Engineer: The target is the bacterial ribonuclease VapC: MIVLDTNVISEIFRPAPEPRVVDWLASLTGDVAITSVTLAELLAGVRRLADGRRRDELNTRIDAALEPYRGGRAVLPFDDLAADRYADVLVSRENAGVPISTGVAQIAAICLSLGATCATRNVKDFVHTGVDLVDPWKINE

The starting minibinder is: MTPKERFERNALGAMALLFILRLGDWMKKIDRIRREDGMTKEEQRQLFLEFVKEFRDEVLSLTN

The two are predicted to dock like this:
Amino acid sequence: MIVLDTNVISEIFRPAPEPRVVDWLASLTGDVAITSVTLAELLAGVRRLADGRRRDELNTRIDAALEPYRGGRAVLPFDDLAADRYADVLVSRENAGVPISTGVAQIAAICLSLGATCATRNVKDFVHTGVDLVDPWKINE
Amino acid sequence: MTPKERFERNALGAMALLFILRLGDWMKKIDRIRREDGMTKEEQRQLFLEFVKEFRDEVLSLTN
Repeated sequence: MIVLDTNVISEIFRPAPEPRVVDWLASLTGDVAITSVTLAELLAGVRRLADGRRRDELNTRIDAALEPYRGGRAVLPFDDLAADRYADVLVSRENAGVPISTGVAQIAAICLSLGATCATRNVKDFVHTGVDLVDPWKINE
Repeated sequence: MTPKERFERNALGAMALLFILRLGDWMKKIDRIRREDGMTKEEQRQLFLEFVKEFRDEVLSLTN
């Protein structure tokens, strides 16, 4: 299972996407998911759009598109198993003397609880968490 | 910046969310085609680029 970070997905919609990232995404097999932490971040971004008919229509279409995936494996929860891993992540980062943001620690914890690999550009954010990482910008060194 | 360009930038999160959900379904379709007909890496890459373009056009239609 591959958990996609927002920065990997956002690359596809840039004017000139990095070919290595496009090729990596095109080659994926198996299951892909996001965390509920990432989902919350994305939904908040939509809610922050300027009020109007366009935003309301977008919210409605997103809610409809999201409905079949609720309670499934496409959006991974921060549950009690993730809470155990979250405590481990916080202590590991404190022992290393390297601060970690709440969001990054929660994403790491969810991935660890499920044995998922996290695809991200920001591999340094995840040092000392124990998460298996893939940096799509550096796949073919 | 045009109003269309501003909406696209501000809606990037919504595009990313919808893309992830559609990517899972797209991967199942591609796996089926590969099994039935075979597919080169370049063919798969071109189909992926087409998928991304179609998805982007769909999202842009929400801005009309």

All structures and binding effects discussed here are computed predictions, not measurements.

The first candidate changes the binder with L12E and L21Y. Leu12 touches target Ser10 and Phe13; Leu21 touches target Ala65, Leu66 and Tyr69. Is predicted binding tighter or looser?

Analyst: Neither, so the start remains the incumbent. Glu12 keeps target Phe13, while Tyr21 reaches target Gly72 and Ala74 but loses a backbone hydrogen bond to Tyr69. Gains and losses may cancel.

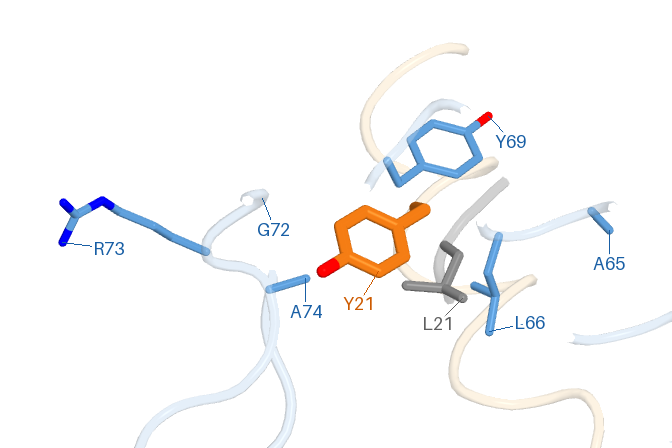
L21Y, with the old side chain gray and the new orange, near target Leu66, Tyr69, Gly72 and Ala74 in blue. Throughout, dashed lines are the polar contacts of just the one model drawn; the discussion ignores those that don't recur across predictions.

Engineer: L21M replaces that same leucine, and R56W an arginine grazing target Phe13 and Arg14. Weaker or stronger?

Analyst: Probably neither; modelled binding is roughly equal, and the incumbent stays. Met21 keeps the bond to target Tyr69 and trades Ala65 for Ile34, while Trp56 rests on target Phe13. Methionine seems a passable substitute.

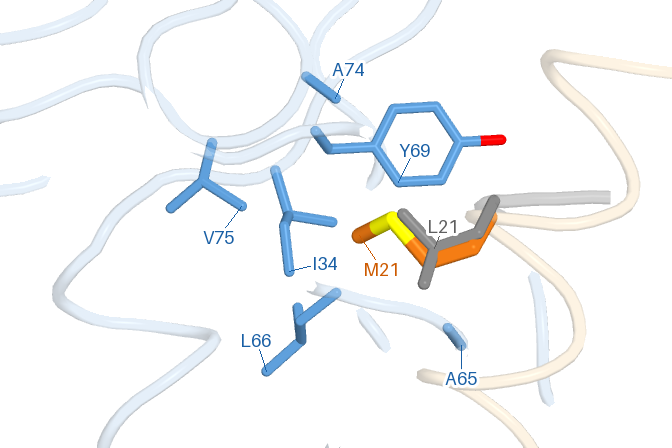
L21M among target Ile34, Ala65, Leu66 and Tyr69.

Engineer: Are W26L and L49I a gain or a loss? Binder Trp26 has no steady partner, and Leu49 only brushes target Val22.

Analyst: A predicted loss, so both are dropped. No reliable bound structure emerges, leaving no contacts to explain it.

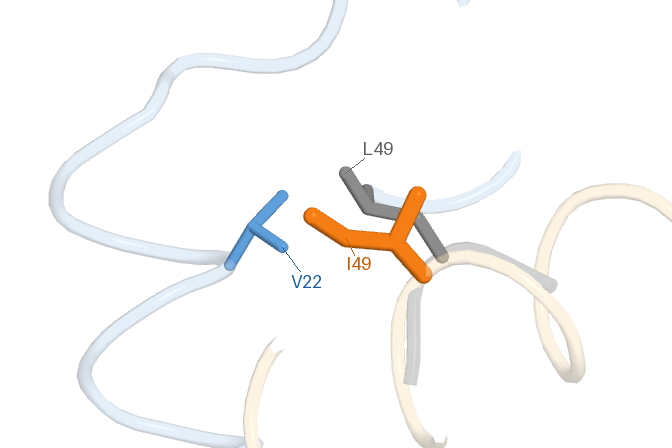
L49I beside target Val22.

Engineer: Binder Leu12 meets target Ser10 and Phe13, and Leu17 lies against target Leu39 and Leu42. Are L12D and L17H predicted to strengthen binding?

Analyst: No, it appears comparable, and neither is kept. Asp12 loses steady contact, while His17 meets target Thr6, Thr38 and Leu42. The threonines may accommodate its polar ring.

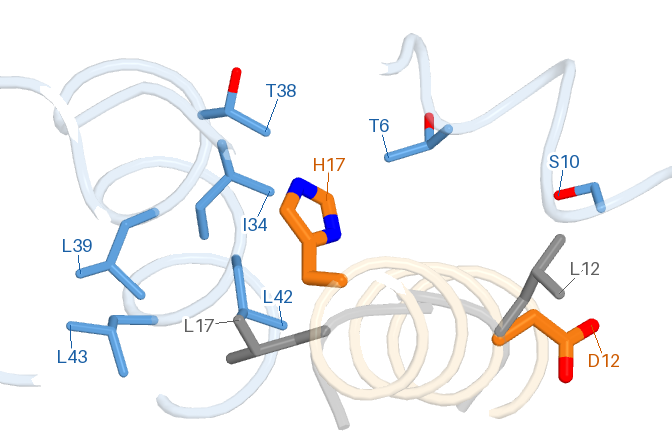
L17H and L12D near target Thr6, Ser10, Thr38 and Leu42.

Engineer: Would I regret ordering A14L with Q44R? Ala14 touches target Leu58, and Gln44 hydrogen-bonds to the backbone of target Ala26.

Analyst: No, predicted binding improves, making this the incumbent. Leu14 reaches target Ile62, and Arg44 bonds to the target backbone at Ala26 and Leu28. Either extra hydrophobic burial or the added bond could help.

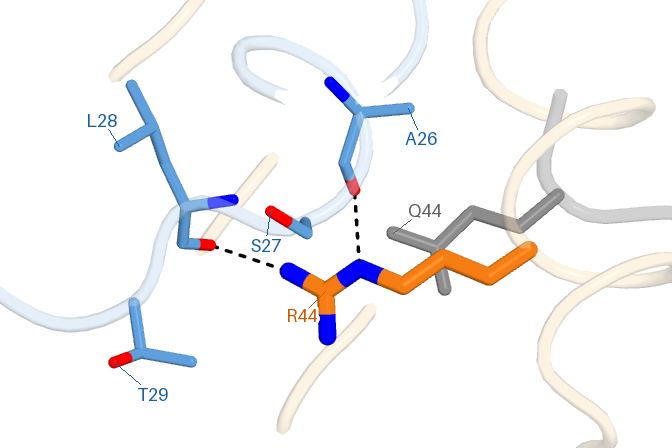
Q44R beside target Ala26, Ser27 and Leu28.

Engineer: Binder Leu17 now touches target Ile34, Leu39 and Leu42, while Leu62 has packing and a backbone hydrogen bond with target Arg61. Tighter or looser with L17Y and L62M?

Analyst: Looser in the prediction, so the incumbent stands. Tyr17 exchanges target Leu42 for Leu66 and Val75, and Met62 retains target Arg61. A bulky ring with a hydroxyl may suit that greasy patch poorly, though either change could be responsible.

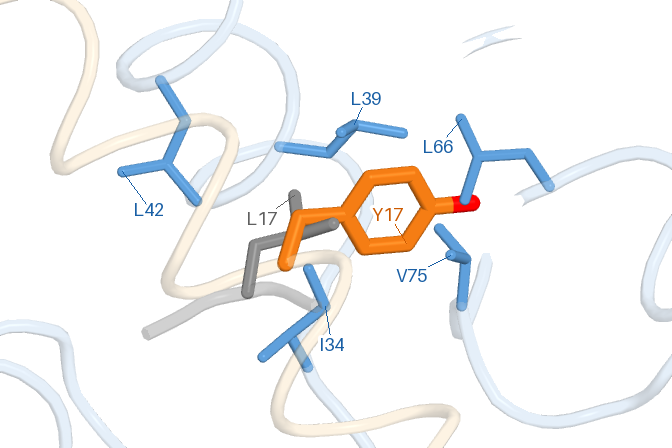
L17Y among target Ile34, Leu39, Leu42, Leu66 and Val75.

Engineer: Would F7Q with A16M bind more weakly or more strongly? Phe7 covers target Leu49, Arg54 and Leu58; Ala16 touches target Thr6 and Ile9.

Analyst: More strongly, the prediction suggests, and both carry forward. Gln7 keeps only target Leu49, but Met16 spans target Ile9, Ser10, Phe13 and Leu42. Methionine plausibly fills space that alanine leaves empty, although its effect is not isolated.

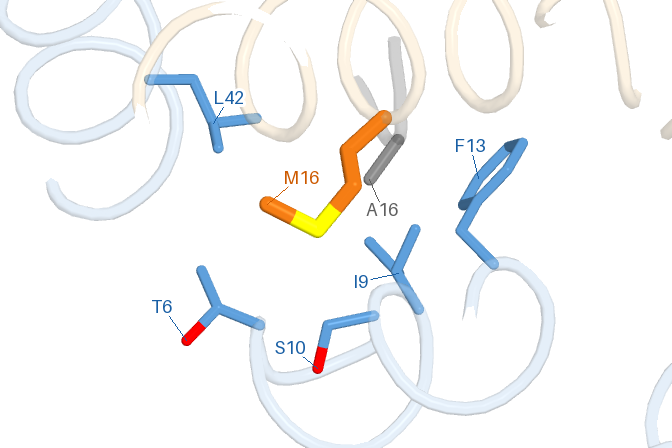
A16M among target Ile9, Ser10, Phe13 and Leu42.

Engineer: Binder Gln7 leans on target Leu49, and Leu62 on target Arg61. Are Q7H and L62E a gain or a loss?

Analyst: A large predicted loss, so neither stays. His7 hydrogen-bonds to target Arg54 and Glu62 forms a salt bridge with target Arg61, but binder Leu14 loses target Val46 and Leu49. The polar pairings may not repay the lost packing.

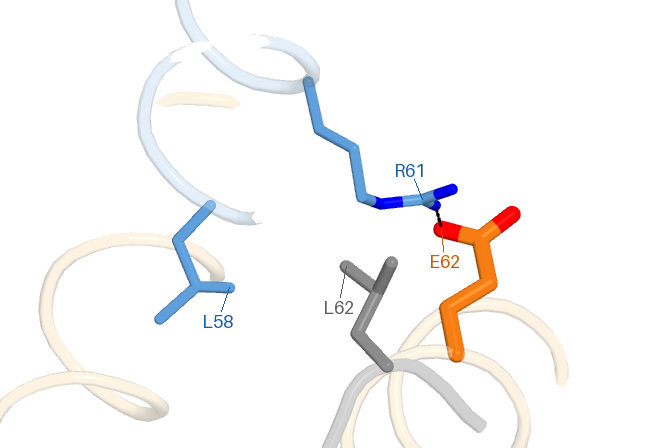
L62E beside target Leu58 and Arg61.

Engineer: Is G13K alone predicted to bind more strongly? Gly13 hardly reaches target Leu42 and Val46.

Analyst: Yes, it appears to, and it becomes the incumbent. Lys13 lies along target Leu42 and Gly45 and forms a salt bridge with Glu41. That packing and charge pairing seemingly outweigh repulsion from nearby target Arg48.

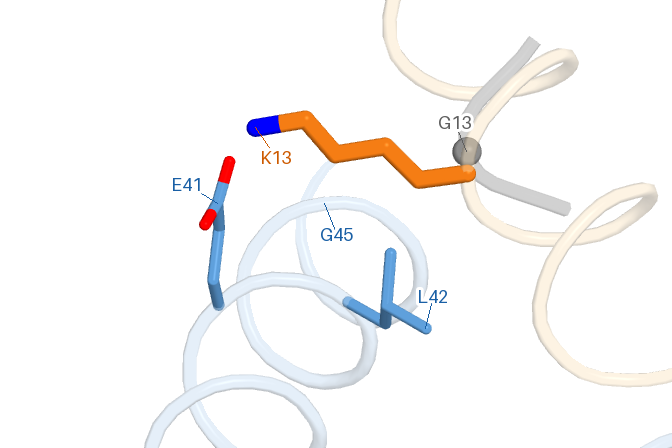
G13K near target Glu41, Leu42 and Gly45.

Engineer: Would I regret L62Q, replacing the leucine against target Arg61?

Analyst: Probably; computed binding gets far worse, so leucine stays. Gln62 still touches target Arg61 and hydrogen-bonds to it, while binder Leu17 loses target Leu66. As with glutamate, a polar group seems a poor replacement, perhaps because leucine better covers the arginine's hydrocarbon stem.

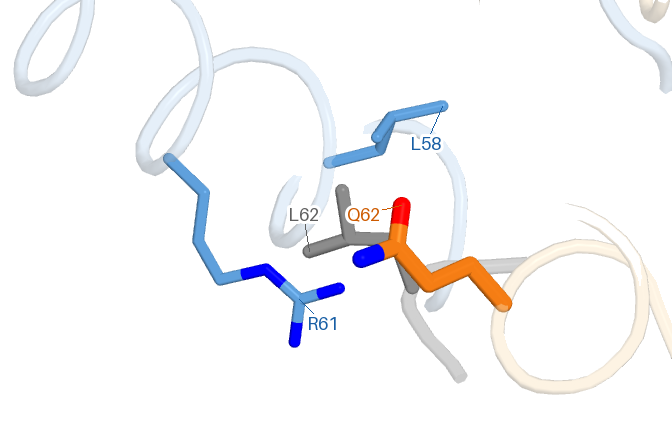
L62Q beside target Leu58 and Arg61.

Engineer: Tighter or looser with M27R and F48P? Met27 contacts target Leu28, Thr29 and Val32; Phe48 nestles among target Ile12, Val22, Leu25 and Ala26.

Analyst: Far looser, as modelled, and both are discarded. The binder cannot be placed with confidence. Proline may disrupt its second helix while removing an aromatic anchor, and arginine brings charge to a largely nonpolar patch.

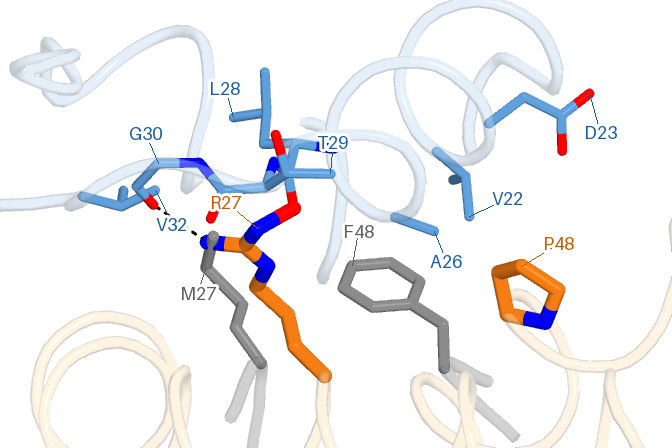
M27R and F48P near target Val22, Ala26, Leu28 and Val32.

Engineer: Binder Met16 touches target Thr6, Ile9, Ser10, Phe13 and Leu42, and Phe19 touches target Ile9, Ile12 and Phe13. Weaker or stronger with M16L and F19Q?

Analyst: Much weaker is the expectation, so the incumbent holds. The bound arrangement is too uncertain to read contacts from. Glutamine may leave hydrophobic surface uncovered, or branched leucine may fit less well than methionine.

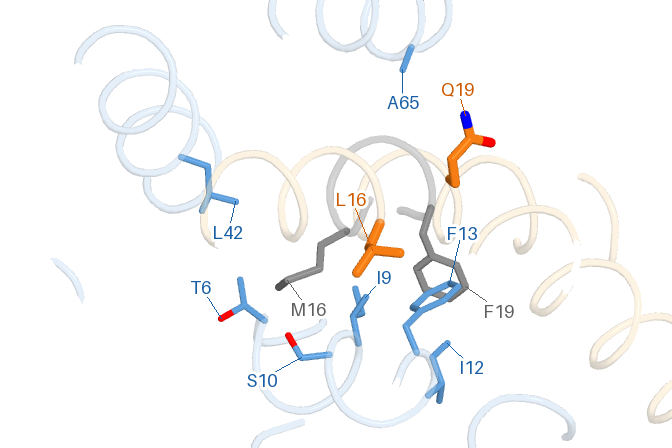
M16L and F19Q near target Ile9, Ile12, Phe13 and Leu42.

Engineer: L14A and R44Q restore starting residues. Leu14 now contacts target Val46, Leu49 and Ile62, while Arg44 just skims target Ala26, Ser27 and Thr29. Gain or loss?

Analyst: Seemingly a wash for predicted binding, so Leu14 and Arg44 remain. Ala14 touches target Val46 and Leu58, and Gln44 bonds to the target backbone at Ala26 and Leu28. The pair's earlier advantage may depend on the surrounding sequence.

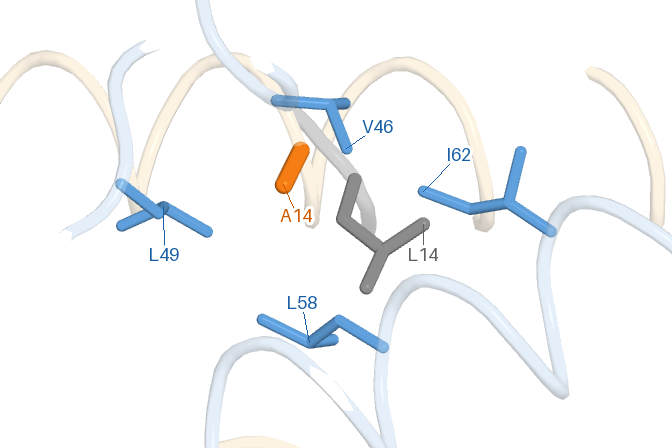
L14A among target Val46, Leu49, Leu58 and Ile62.

Engineer: Are L12F and K13I predicted to strengthen binding? Leu12 touches target Phe13; Lys13 pairs with target Glu41 and lies over Leu42 and Gly45.

Analyst: No, it appears far weaker, and neither is adopted. Phe12 shifts to target Ser10, and Ile13 retains only target Gly45. Losing the salt bridge is a likely cause, though the phenylalanine may contribute.

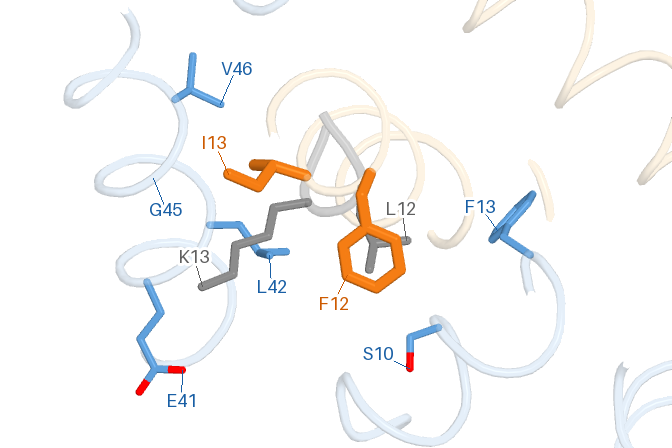
K13I and L12F near target Ser10, Phe13, Glu41 and Gly45.

Engineer: Would I regret ordering D25S? Asp25 makes only glancing contact with target Tyr69.

Analyst: Not really; expected binding is about unchanged, and the incumbent stays. Ser25 has no lasting target contact, suggesting that the aspartate contributes little here.

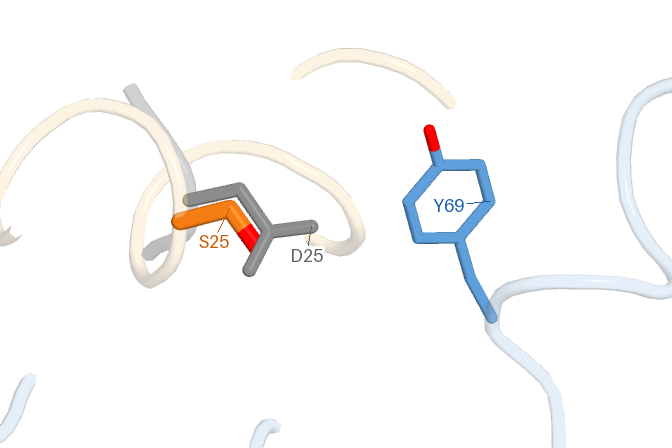
D25S near target Tyr69.

Engineer: D25F replaces that same aspartate, and R45V an arginine salt-bridged to target Asp23. Tighter or looser?

Analyst: Much looser by prediction, so both are rejected. Phe25 finds no steady partner, and Val45 scarcely reaches target Val22, Asp23 and Ala26. Since binder position 25 tolerates serine, the missing bridge is the likelier cause, but phenylalanine could carry its own cost.

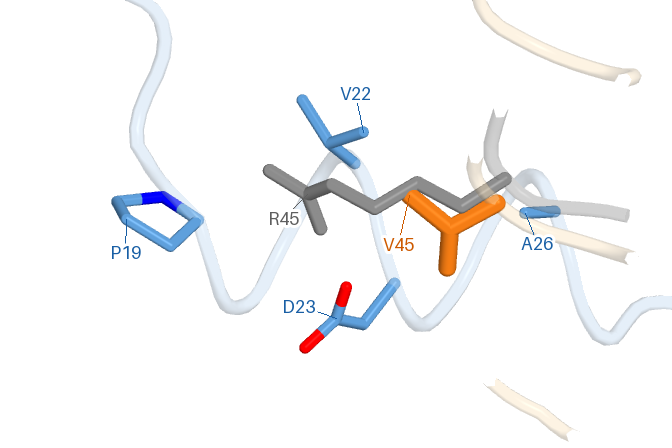
R45V near target Val22, Asp23 and Ala26.

Engineer: Would I30R with F55V be weaker or stronger? Binder Ile30 has no stable target contact, and Phe55 rests against target Phe13.

Analyst: Most likely stronger, as computed, and this becomes the incumbent. Arg30 hydrogen-bonds to the target backbone at Ala26 and Leu28, while Val55 keeps target Phe13. Arginine's reach may let it satisfy carbonyls at the end of a target helix, though the two changes are not separated.

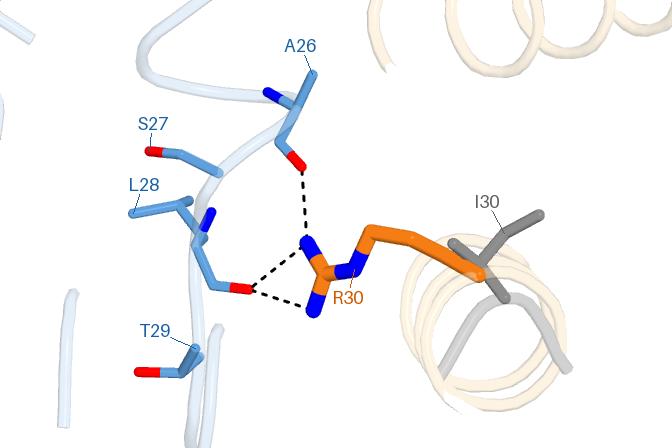
I30R beside target Ala26, Ser27, Leu28 and Thr29.

Engineer: Which candidate ranks best overall?

Analyst: That one, with predicted binding far better than the start's. It carries F7Q, G13K, A14L, A16M, I30R, Q44R and F55V: MTPKERQERNALKLMMLLFILRLGDWMKKRDRIRREDGMTKEERRQLFLEFVKEVRDEVLSLTN

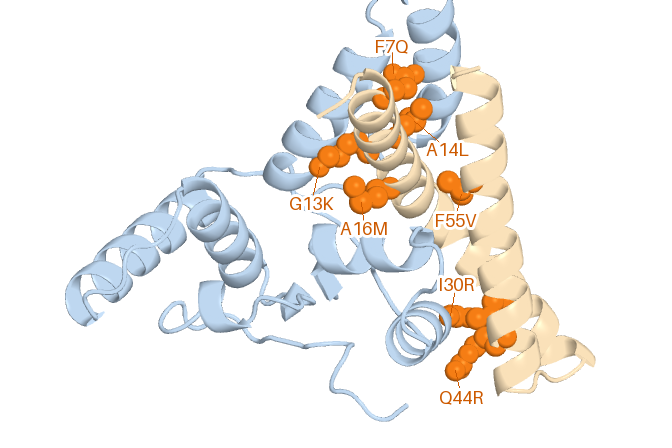
The whole final complex, with the target pale blue, the binder pale orange and side chains that differ from the start as orange spheres.

Engineer: What does this target want from a binder?

Analyst: The predictions favor a hydrophobic core. Binder Met16 and Phe19 cover target Ile9 and Phe13, Leu17 meets target Leu42 and Leu66, Met27 meets target Val32, and Phe48 sits against target Val22 and Leu25. Support for these comes from paired changes, so their individual weights are uncertain.

Around that core, they favor long, positively charged side chains: Lys13 for target Glu41, Arg45 for target Asp23, and Arg30 for the target backbone at Ala26 and Leu28. Single changes give the clearest support to Lys13, and to nonpolar Leu62 against target Arg61. Binder positions 12, 14, 21, 25 and 44 appear to allow some variation.

The predictions argue against polar replacements at binder position 62, giving up the salt bridges from positions 13 and 45, and probably glutamine or proline in place of the core aromatics. A new hydrogen bond or salt bridge does not by itself ensure better predicted binding, particularly when it costs a hydrophobic side chain.